# A minibinder against a putative acetyltransferase from Sinomicrobium

The surface that the binder covers combines helices rich in aromatic and aliphatic side chains with strands and loops bearing acidic, basic and hydroxyl groups. The structures and binding effects described here are all computed, and none has been measured.

Target sequence: MKDTYVVVSAEEEDFDEIVEVWEASVRATHHFLKEEDIGFFRPLIRSTYLKMLDVRVIKGQDDSILAFTGISGSSIEMLFIHPDTRGTGLGKKLLNYAIAEAGAFRVDVNEANFQARGFYEYMGFKVTGRSELDSTGKPYPILHMELNSMKHTYTTHS

Starting binder: EVDEDDPSKYTRVEAIPYKDKKTGEIRFLLIFESKDGSKTVKDVSAEELKEYRKKFEIRFNLLI

Structure prediction before any mutation:
Amino acid sequence: MKDTYVVVSAEEEDFDEIVEVWEASVRATHHFLKEEDIGFFRPLIRSTYLKMLDVRVIKGQDDSILAFTGISGSSIEMLFIHPDTRGTGLGKKLLNYAIAEAGAFRVDVNEANFQARGFYEYMGFKVTGRSELDSTGKPYPILHMELNSMKHTYTTHS
Amino acid sequence: EVDEDDPSKYTRVEAIPYKDKKTGEIRFLLIFESKDGSKTVKDVSAEELKEYRKKFEIRFNLLI
Repeated sequence: MKDTYVVVSAEEEDFDEIVEVWEASVRATHHFLKEEDIGFFRPLIRSTYLKMLDVRVIKGQDDSILAFTGISGSSIEMLFIHPDTRGTGLGKKLLNYAIAEAGAFRVDVNEANFQARGFYEYMGFKVTGRSELDSTGKPYPILHMELNSMKHTYTTHS
Repeated sequence: EVDEDDPSKYTRVEAIPYKDKKTGEIRFLLIFESKDGSKTVKDVSAEELKEYRKKFEIRFNLLI
């Protein structure tokens, strides 16, 4: 039964596998990242970021981690789907969890990541700002996005 | 400088990691953006970052 995917809290013993999901995902979708960028972020994510974020995972039937999200306050800081499971609705499930259960309404996306931007726009986020430099100080602009659901009933079925 | 007693003064706080060339330590530049668009920057250790996170929502921009 494929509709039994549940979002659960990550435990520290999950962190190595979470980093593998992150790496597999960015290698499949962020072709402009250099090996040195991945090499810089991989240990930083493993040793620091995963311990600081509210990390939730979706596990498959074999207990493997298929997707994860990292939330801090009102912001979704990480949301990554293992590339072998893309197109199966896991991204939507994690995002709905972050919105409904964690109260998150902000996300930042790389401007060049048109697929991710389209996903968040489809889910109701809109661009509210822009930074010229990414988190490593490189000229890969970041779009600031916020969920538009704060408007009550003025939007129709858009 | 940074008004740590009034977090609502700031519209966005970002953490940008870097590696200290001399020590190899991972440090963070915290960028505090005020409502008028002006920015204040503080250079902090990972331990100091934990203390700032108690008072501020800090963005890491990890959807790269």

The 64-residue binder meets this surface with two strands, a helix and, above all, its C-terminal loop. Each trial makes swaps in the template, the best design so far, and is compared with it. The swaps carry forward only if predicted binding improves.

## Trial 1: I16Y/L62I

Binder Ile16, in the first strand, rests against target Ser135, and Leu62, in the terminal loop, against target Tyr49, Glu77 and Met78. Computed binding goes down. Tyr16 still meets Ser135, but Ile62 loses Glu77, and the binder's Leu63 loses its backbone hydrogen bond to that residue. Branching close to the backbone may disturb the loop.

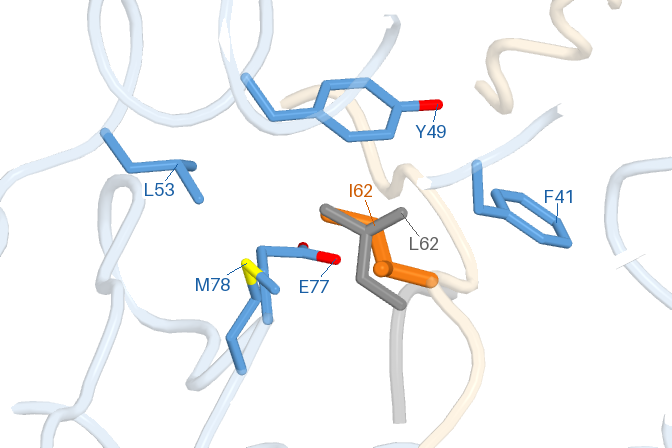
L62I near target Tyr49, Glu77 and Met78, with the old side chain gray, the new one orange and target residues blue. Only one of the repeated predictions is pictured each time, with dashes for its possible hydrogen bonds; some don't hold up in repeat predictions, and the text doesn't count them.

## Trial 2: R12I/L62I

The same loop swap accompanies a change at binder Arg12, which forms a salt bridge with target Asp108 and hydrogen-bonds to His144. The result is a poorer predicted binder. Ile12 finds no lasting partner. Ile62 keeps leucine's contacts, yet binder Leu63 again loses its backbone bond, suggesting that the shared swap shifts its neighbor.

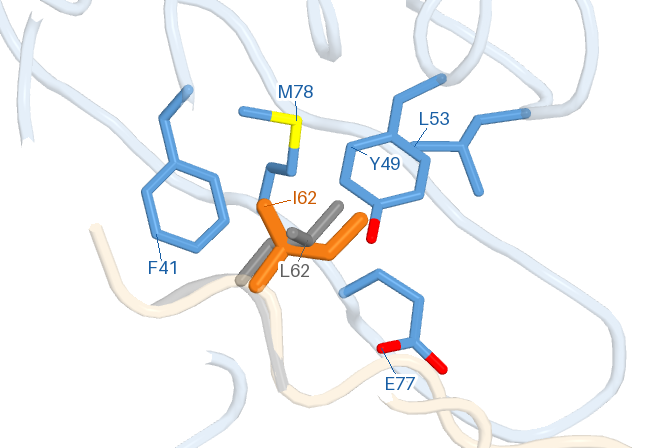
L62I among target Phe41, Tyr49, Glu77 and Met78.

## Trial 3: P17W/L62Y

Aromatic rings replace binder Pro17, which lies against target Phe40 and Leu44, and Leu62, beside target Tyr49 and Met78. Computed binding falls sharply. The binder cannot be placed reliably, so crowding by either ring is only a guess.

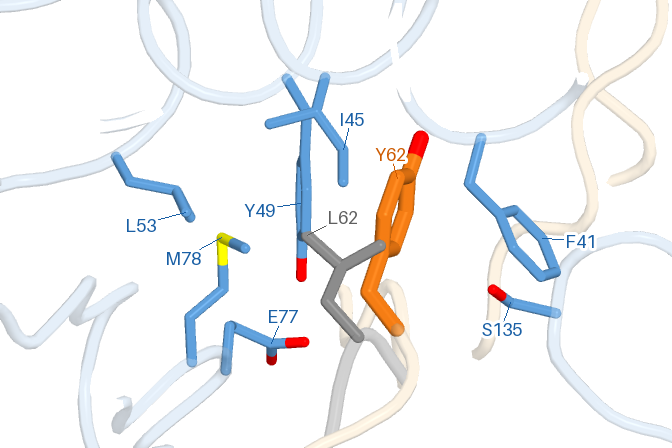
L62Y with target Phe41, Ile45, Tyr49 and Met78.

## Trial 4: I16S/L49V

Both side chains shrink: binder Ile16 touches target Ser135, and Leu49, in the binder's helix, touches target Met52. This pair makes a poorer predicted binder. Ser16 hydrogen-bonds to the Ser135 backbone and Val49 retains Met52, but binder Arg12 loses its salt bridge and Pro17 leaves target Phe40. The first strand appears to settle less favorably.

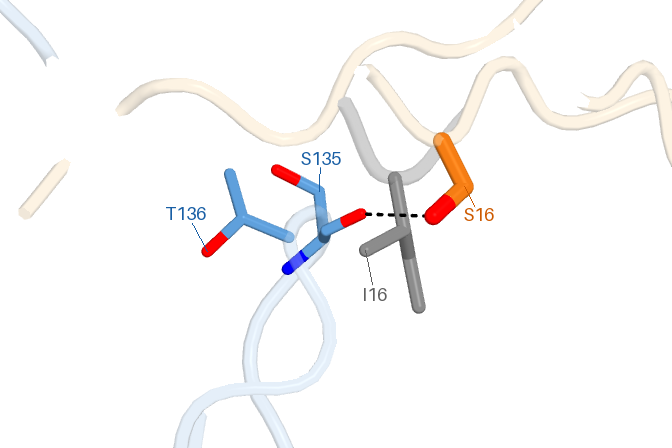
I16S beside target Ser135 and Thr136.

## Trial 5: E57S/R59K

In the binder's loop, Glu57 hydrogen-bonds to target Ser74 and pairs with Arg106, while Arg59 bonds to target Ser75 and bridges Glu77 and Asp108. Computed binding goes down steeply. Ser57 holds nothing consistently, and Lys59 keeps only Asp108. A short serine and lysine's single amino group probably cannot sustain the network that glutamate and arginine span.

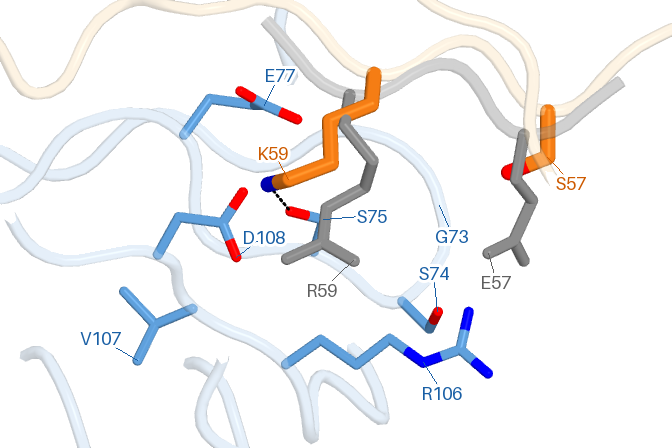
E57S/R59K facing target Ser74, Ser75, Glu77, Arg106 and Asp108.

## Trial 6: F28L/R59L

Leucine replaces both Phe28, which leans on target Tyr49 from the binder's second strand, and Arg59, the partner of target Glu77 and Asp108. The design is a much poorer predicted binder, with no dependable bound arrangement. Leaving those acids without a countercharge is a plausible cost, though the lost ring may also matter.

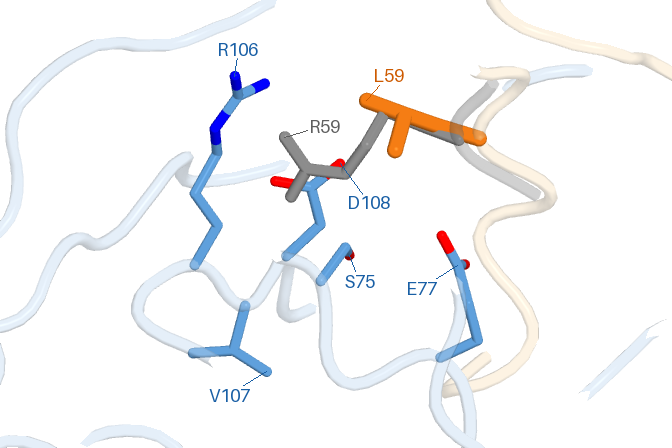
R59L near target Ser75, Glu77, Arg106 and Asp108.

## Trial 7: E57N/I58Q

Binder Glu57 engages target Ser74 and Arg106, whereas Ile58 only grazes target Ser72 and Glu77. With amides at both positions, computed binding drops a long way and the modelled complex becomes uncertain. Asparagine lacks glutamate's reach and charge, but no reliable contacts show which swap is responsible.

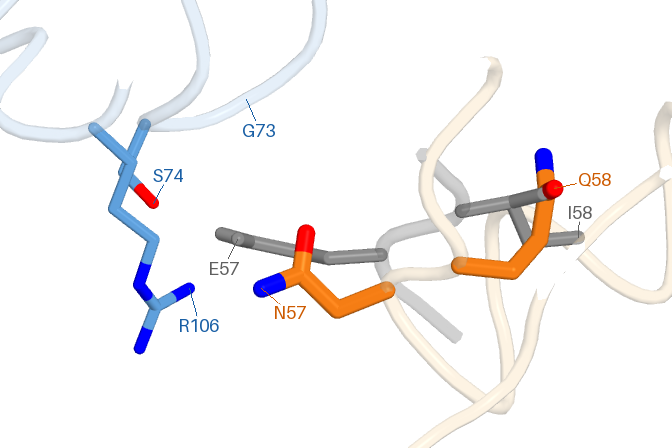
E57N/I58Q beside target Gly73, Ser74 and Arg106.

## Trial 8: R53I/L62W

Arg53, in the binder's helix, lies on target Met52 and hydrogen-bonds to its backbone and to Ser72. Binder Leu62 touches target Tyr49, Glu77 and Met78. A far poorer predicted binder results. Ile53 keeps only the packing. Trp62 reaches target Phe41 and Ile45, but binder Leu63 loses its Glu77 backbone bond, so the extra bulk may displace the loop.

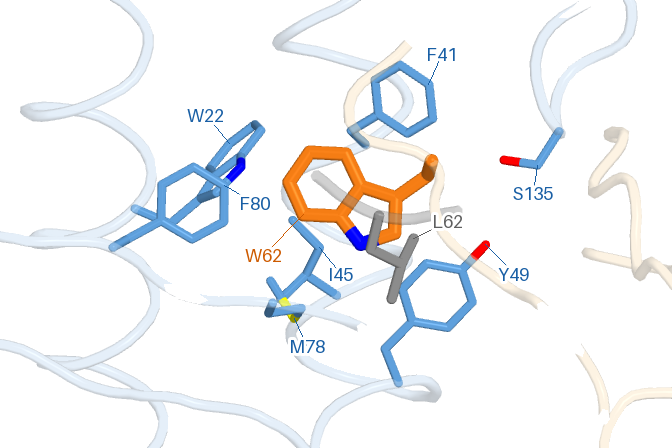
L62W among target Trp22, Phe41, Ile45, Tyr49 and Met78.

## Trial 9: R12T/P17F

These first-strand swaps remove binder Arg12, which holds target Asp108 and His144, and Pro17, which meets target Phe40 and Leu44. Computed binding is much lower, and no trustworthy complex emerges. Threonine cannot form the salt bridge, and phenylalanine, like tryptophan earlier, may be too large for proline's place.

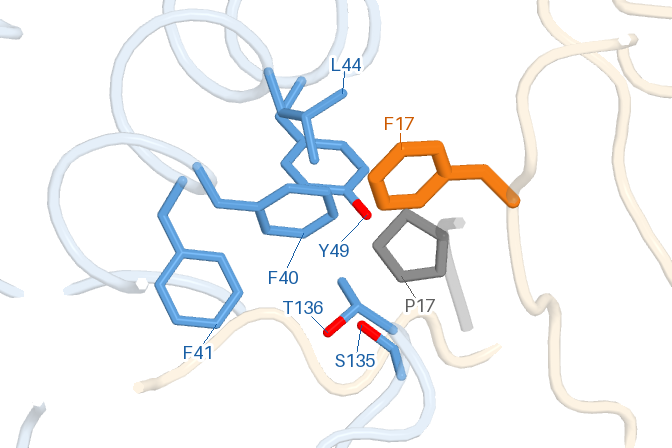
P17F near target Phe40, Phe41 and Leu44.

## Trial 10: R53D/L63D

Aspartate replaces binder Arg53, next to target Met52, and Leu63, which nestles among target Met78, Leu79, Phe80, Val107 and Tyr120. The swaps give a far poorer predicted binder whose position is unresolved. Burying a carboxylate among those largely nonpolar residues would be costly, although the charge reversal in the helix could contribute.

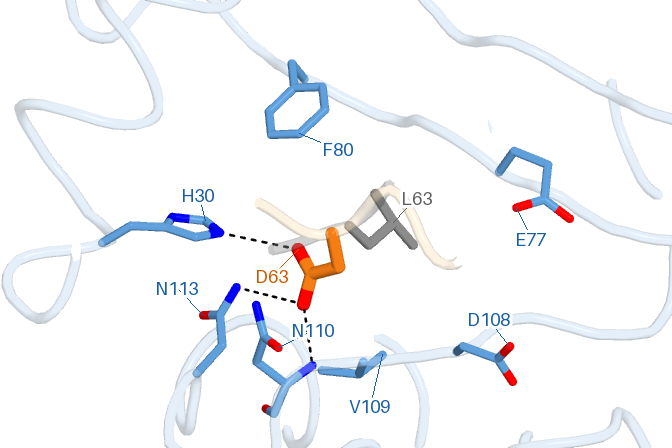
L63D with target Glu77, Phe80, Asp108 and Asn110.

## Trial 11: L63G/I64Q

Binder Leu63 occupies the pocket by target Met78 and Tyr120, while terminal Ile64 touches target Phe41 and bonds through its backbone to His30. Computed binding goes down. Gln64 moves toward the vacated pocket, hydrogen-bonding to Tyr120 and the backbones of target Asp108 and Asn110. Gly63 makes only glancing contact, so the new bonds may not repay the lost packing.

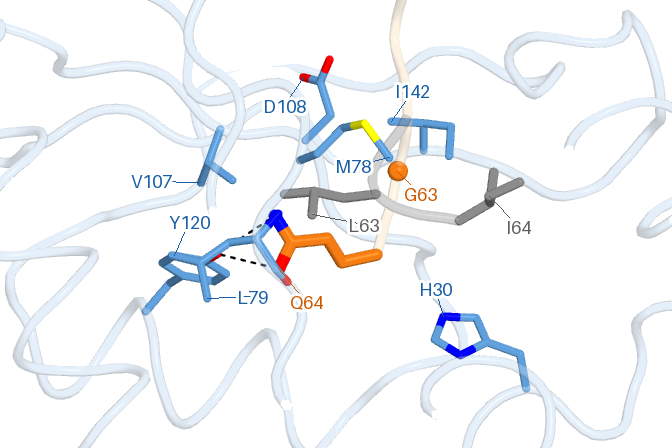
L63G/I64Q near target Leu79, Asp108 and Tyr120.

## Trial 12: L63F/I64Q

The same two binder residues change: Leu63, by target Met78 and Tyr120, and Ile64, by target Phe41. This design is a better predicted binder and becomes the template.

The residues effectively trade sites. Phe63 settles among target Trp22, His30, Leu33, Phe41 and Thr136. Gln64 lies against target Met78 and Phe80, hydrogen-bonding to Tyr120 and the backbones of Ile76 and Asn110. Only position 63 differs from the previous trial, so phenylalanine outperforms glycine here, probably by filling the aromatic pocket. Glutamine's own share is not isolated.

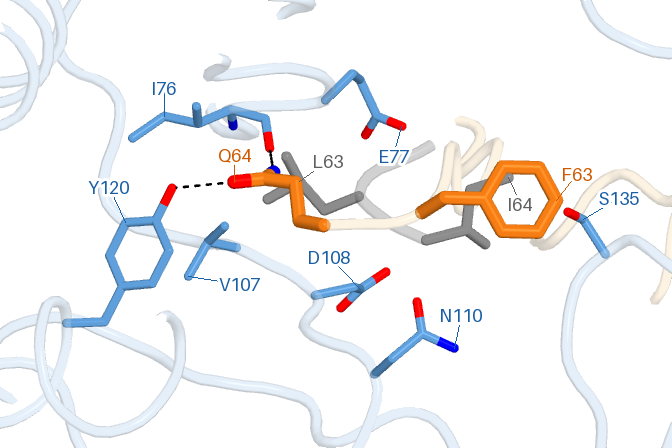
L63F/I64Q with target Ile76, Asn110, Tyr120 and Ser135.

## Trial 13: N61I/F63A

Binder Asn61 touches target Ile142 and bonds through its backbone to Ser135, while Phe63 sits by target Trp22 and Phe41. Computed binding declines heavily. Ile61 adds contacts with target Asp108 and His144, but Ala63 shifts toward Val109 and Asn110. Emptying the aromatic pocket is a likely cause, and binder Arg12 also loses its salt bridge.

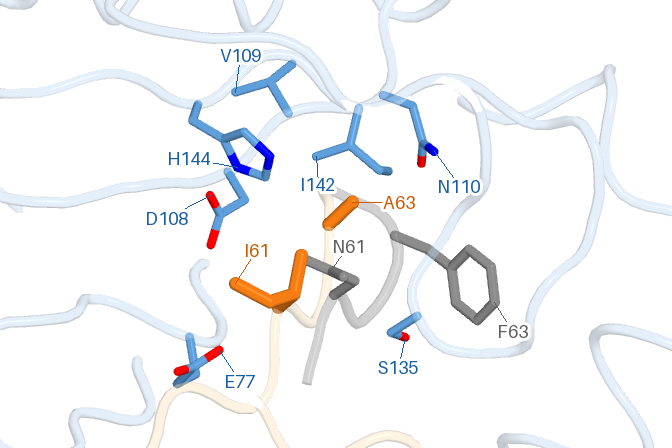
N61I/F63A near target Asp108, Val109, Asn110 and Ile142.

## Trial 14: L49R/Q64I

Leu49 in the binder's helix, which began against target Met52, becomes arginine, and Gln64, bonded to target Ile76 and Tyr120, reverts to isoleucine. The outcome is a much poorer predicted binder without a credible docked structure. Isoleucine cannot make the amide's hydrogen bonds, which may matter once Phe63 takes its former site, but Arg49 could equally be responsible.

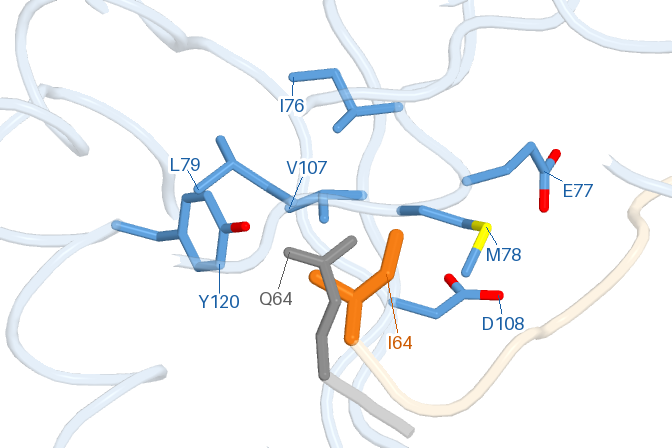
Q64I near target Ile76, Met78 and Tyr120.

## Trial 15: K19R/F63L

Lys19, in the binder's first strand, just brushes target Phe40, and Phe63 fills the pocket around target Trp22. Down goes computed binding. Arg19 remains peripheral, while Leu63 keeps target Trp22, Leu33 and Phe41 but no longer packs against His30 or Thr136. Leucine probably fills this space less completely than the ring.

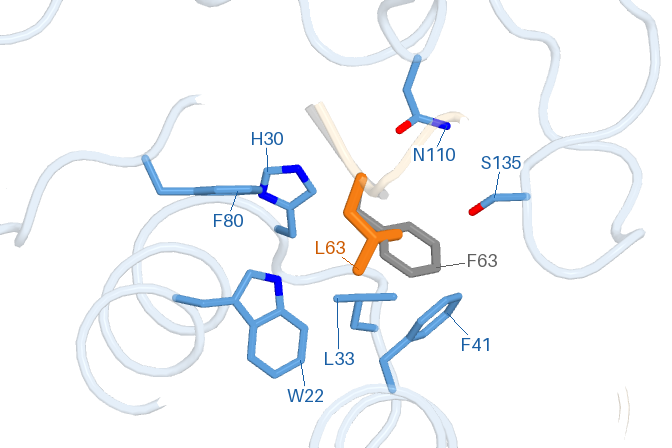
F63L among target Trp22, His30, Leu33 and Phe41.

## Trial 16: F28H/F60W

Binder Phe28 and Phe60 both touch target Tyr49, and Phe60 also meets target Met52 and Glu77. Computed binding goes up, and both swaps enter the template. His28 hydrogen-bonds to Tyr49, while Trp60 keeps phenylalanine's partners and its backbone bond to Glu77. A polar partner for the tyrosine and a broader ring may both help, even though binder Arg53 gives up its hydrogen bonds.

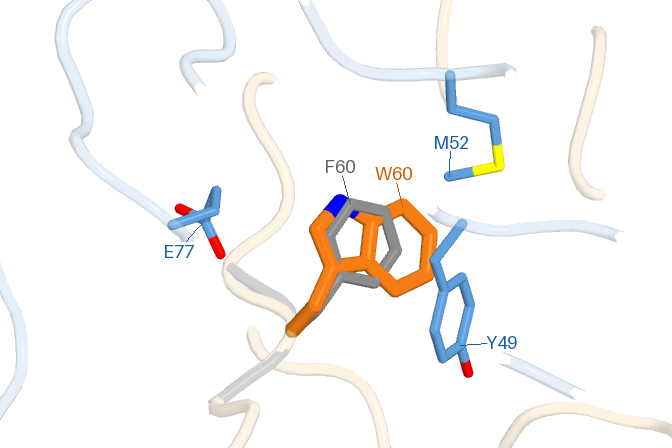
F60W against target Tyr49, Met52 and Glu77.

## Trial 17: K50Y/E57D

Lys50, in the binder's helix, has no persistent target contact, and Glu57 hydrogen-bonds to target Ser74. The pair yields a far poorer predicted binder. Tyr50 reaches target Met52, and Asp57 engages Ser74, Ser75 and Arg106 but lies near the like-charged Glu77. Binder Gln64 also loses its bond to target Ile76. Repulsion may contribute, though the contacts do not explain so large a drop.

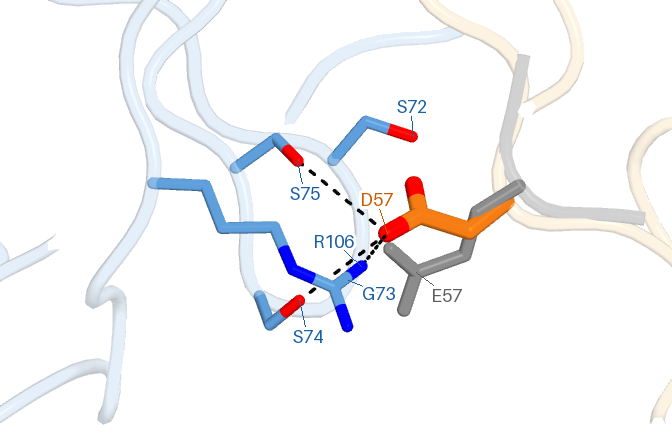
E57D beside target Ser74, Ser75 and Arg106.

## Trial 18: T11S/E57D

Binder Thr11, in the first strand, makes no regular target contact, and Glu57 again starts out bonded to target Ser74. Computed binding decreases. Ser11 stays out of the interface, while Asp57 loses Ser74 and sits near target Glu77. The recurrence suggests that the shorter acid places its charge unfavorably.

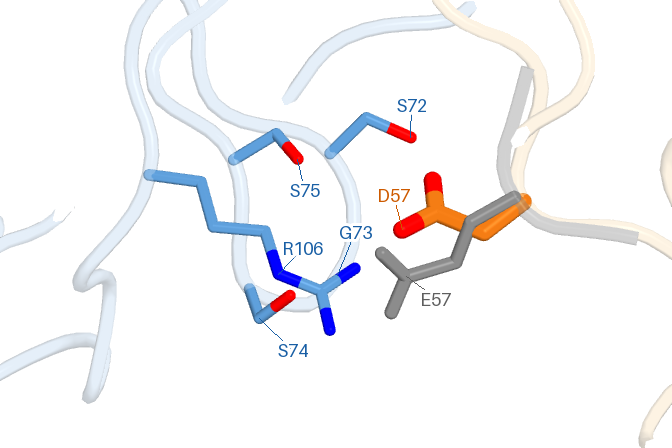
E57D near target Gly73, Ser74 and Ser75.

## Trial 19: K50Y/W60F

Binder Lys50 lacks a stable partner, while Trp60 covers target Tyr49, Met52 and Glu77. The swaps make a poorer predicted binder. Tyr50 stays clear of the target, and Phe60 keeps Tyr49 and the backbone bond but loses its packing on Met52 and Glu77. This points to the value of tryptophan's larger face, without excluding a cost from Tyr50.

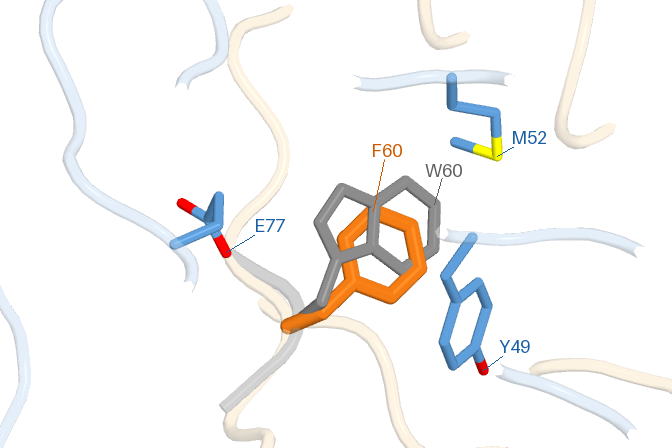
W60F beside target Tyr49, Met52 and Glu77.

## What this surface recognizes

The best design, from trial 16, carries F28H/F60W/L63F/I64Q. It is a far better predicted binder than the starting design, and its interface is modelled with confidence.

Final binder: EVDEDDPSKYTRVEAIPYKDKKTGEIRHLLIFESKDGSKTVKDVSAEELKEYRKKFEIRWNLFQ

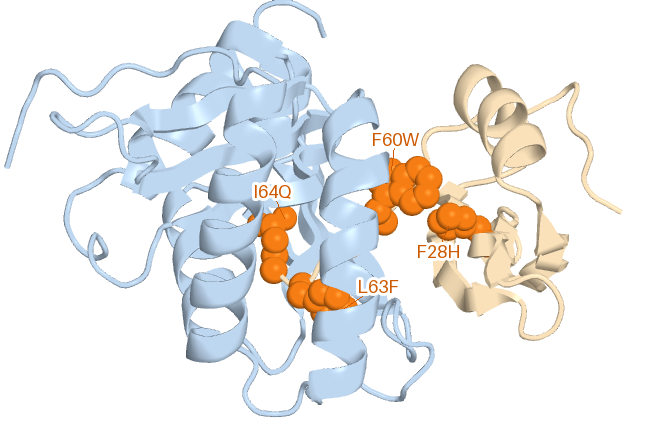
The whole final complex, with the target pale blue, the binder pale orange and side chains that differ from the start as orange spheres.

The predictions favor a C-terminal loop that combines close packing with backbone hydrogen bonds. They favor tryptophan at binder position 60, over target Tyr49 and Met52, leucine at 62, and phenylalanine at 63, in the pocket of target Trp22, His30, Leu33 and Phe41. Position 64 then suits glutamine, whose amide can reach target Tyr120 and the Ile76 backbone.

Around that core, the favored binder residues are Arg12 and Arg59 for target Asp108, Glu57 for Ser74, His28 for Tyr49, and compact Pro17 against Phe40 and Leu44. Because swaps come in pairs, most of these preferences are inferred.

The predictions argue against small or acidic residues at 63, isoleucine or large rings at 62, large rings at 17, shorter side chains at 57, and giving up the arginine at 12 or 59.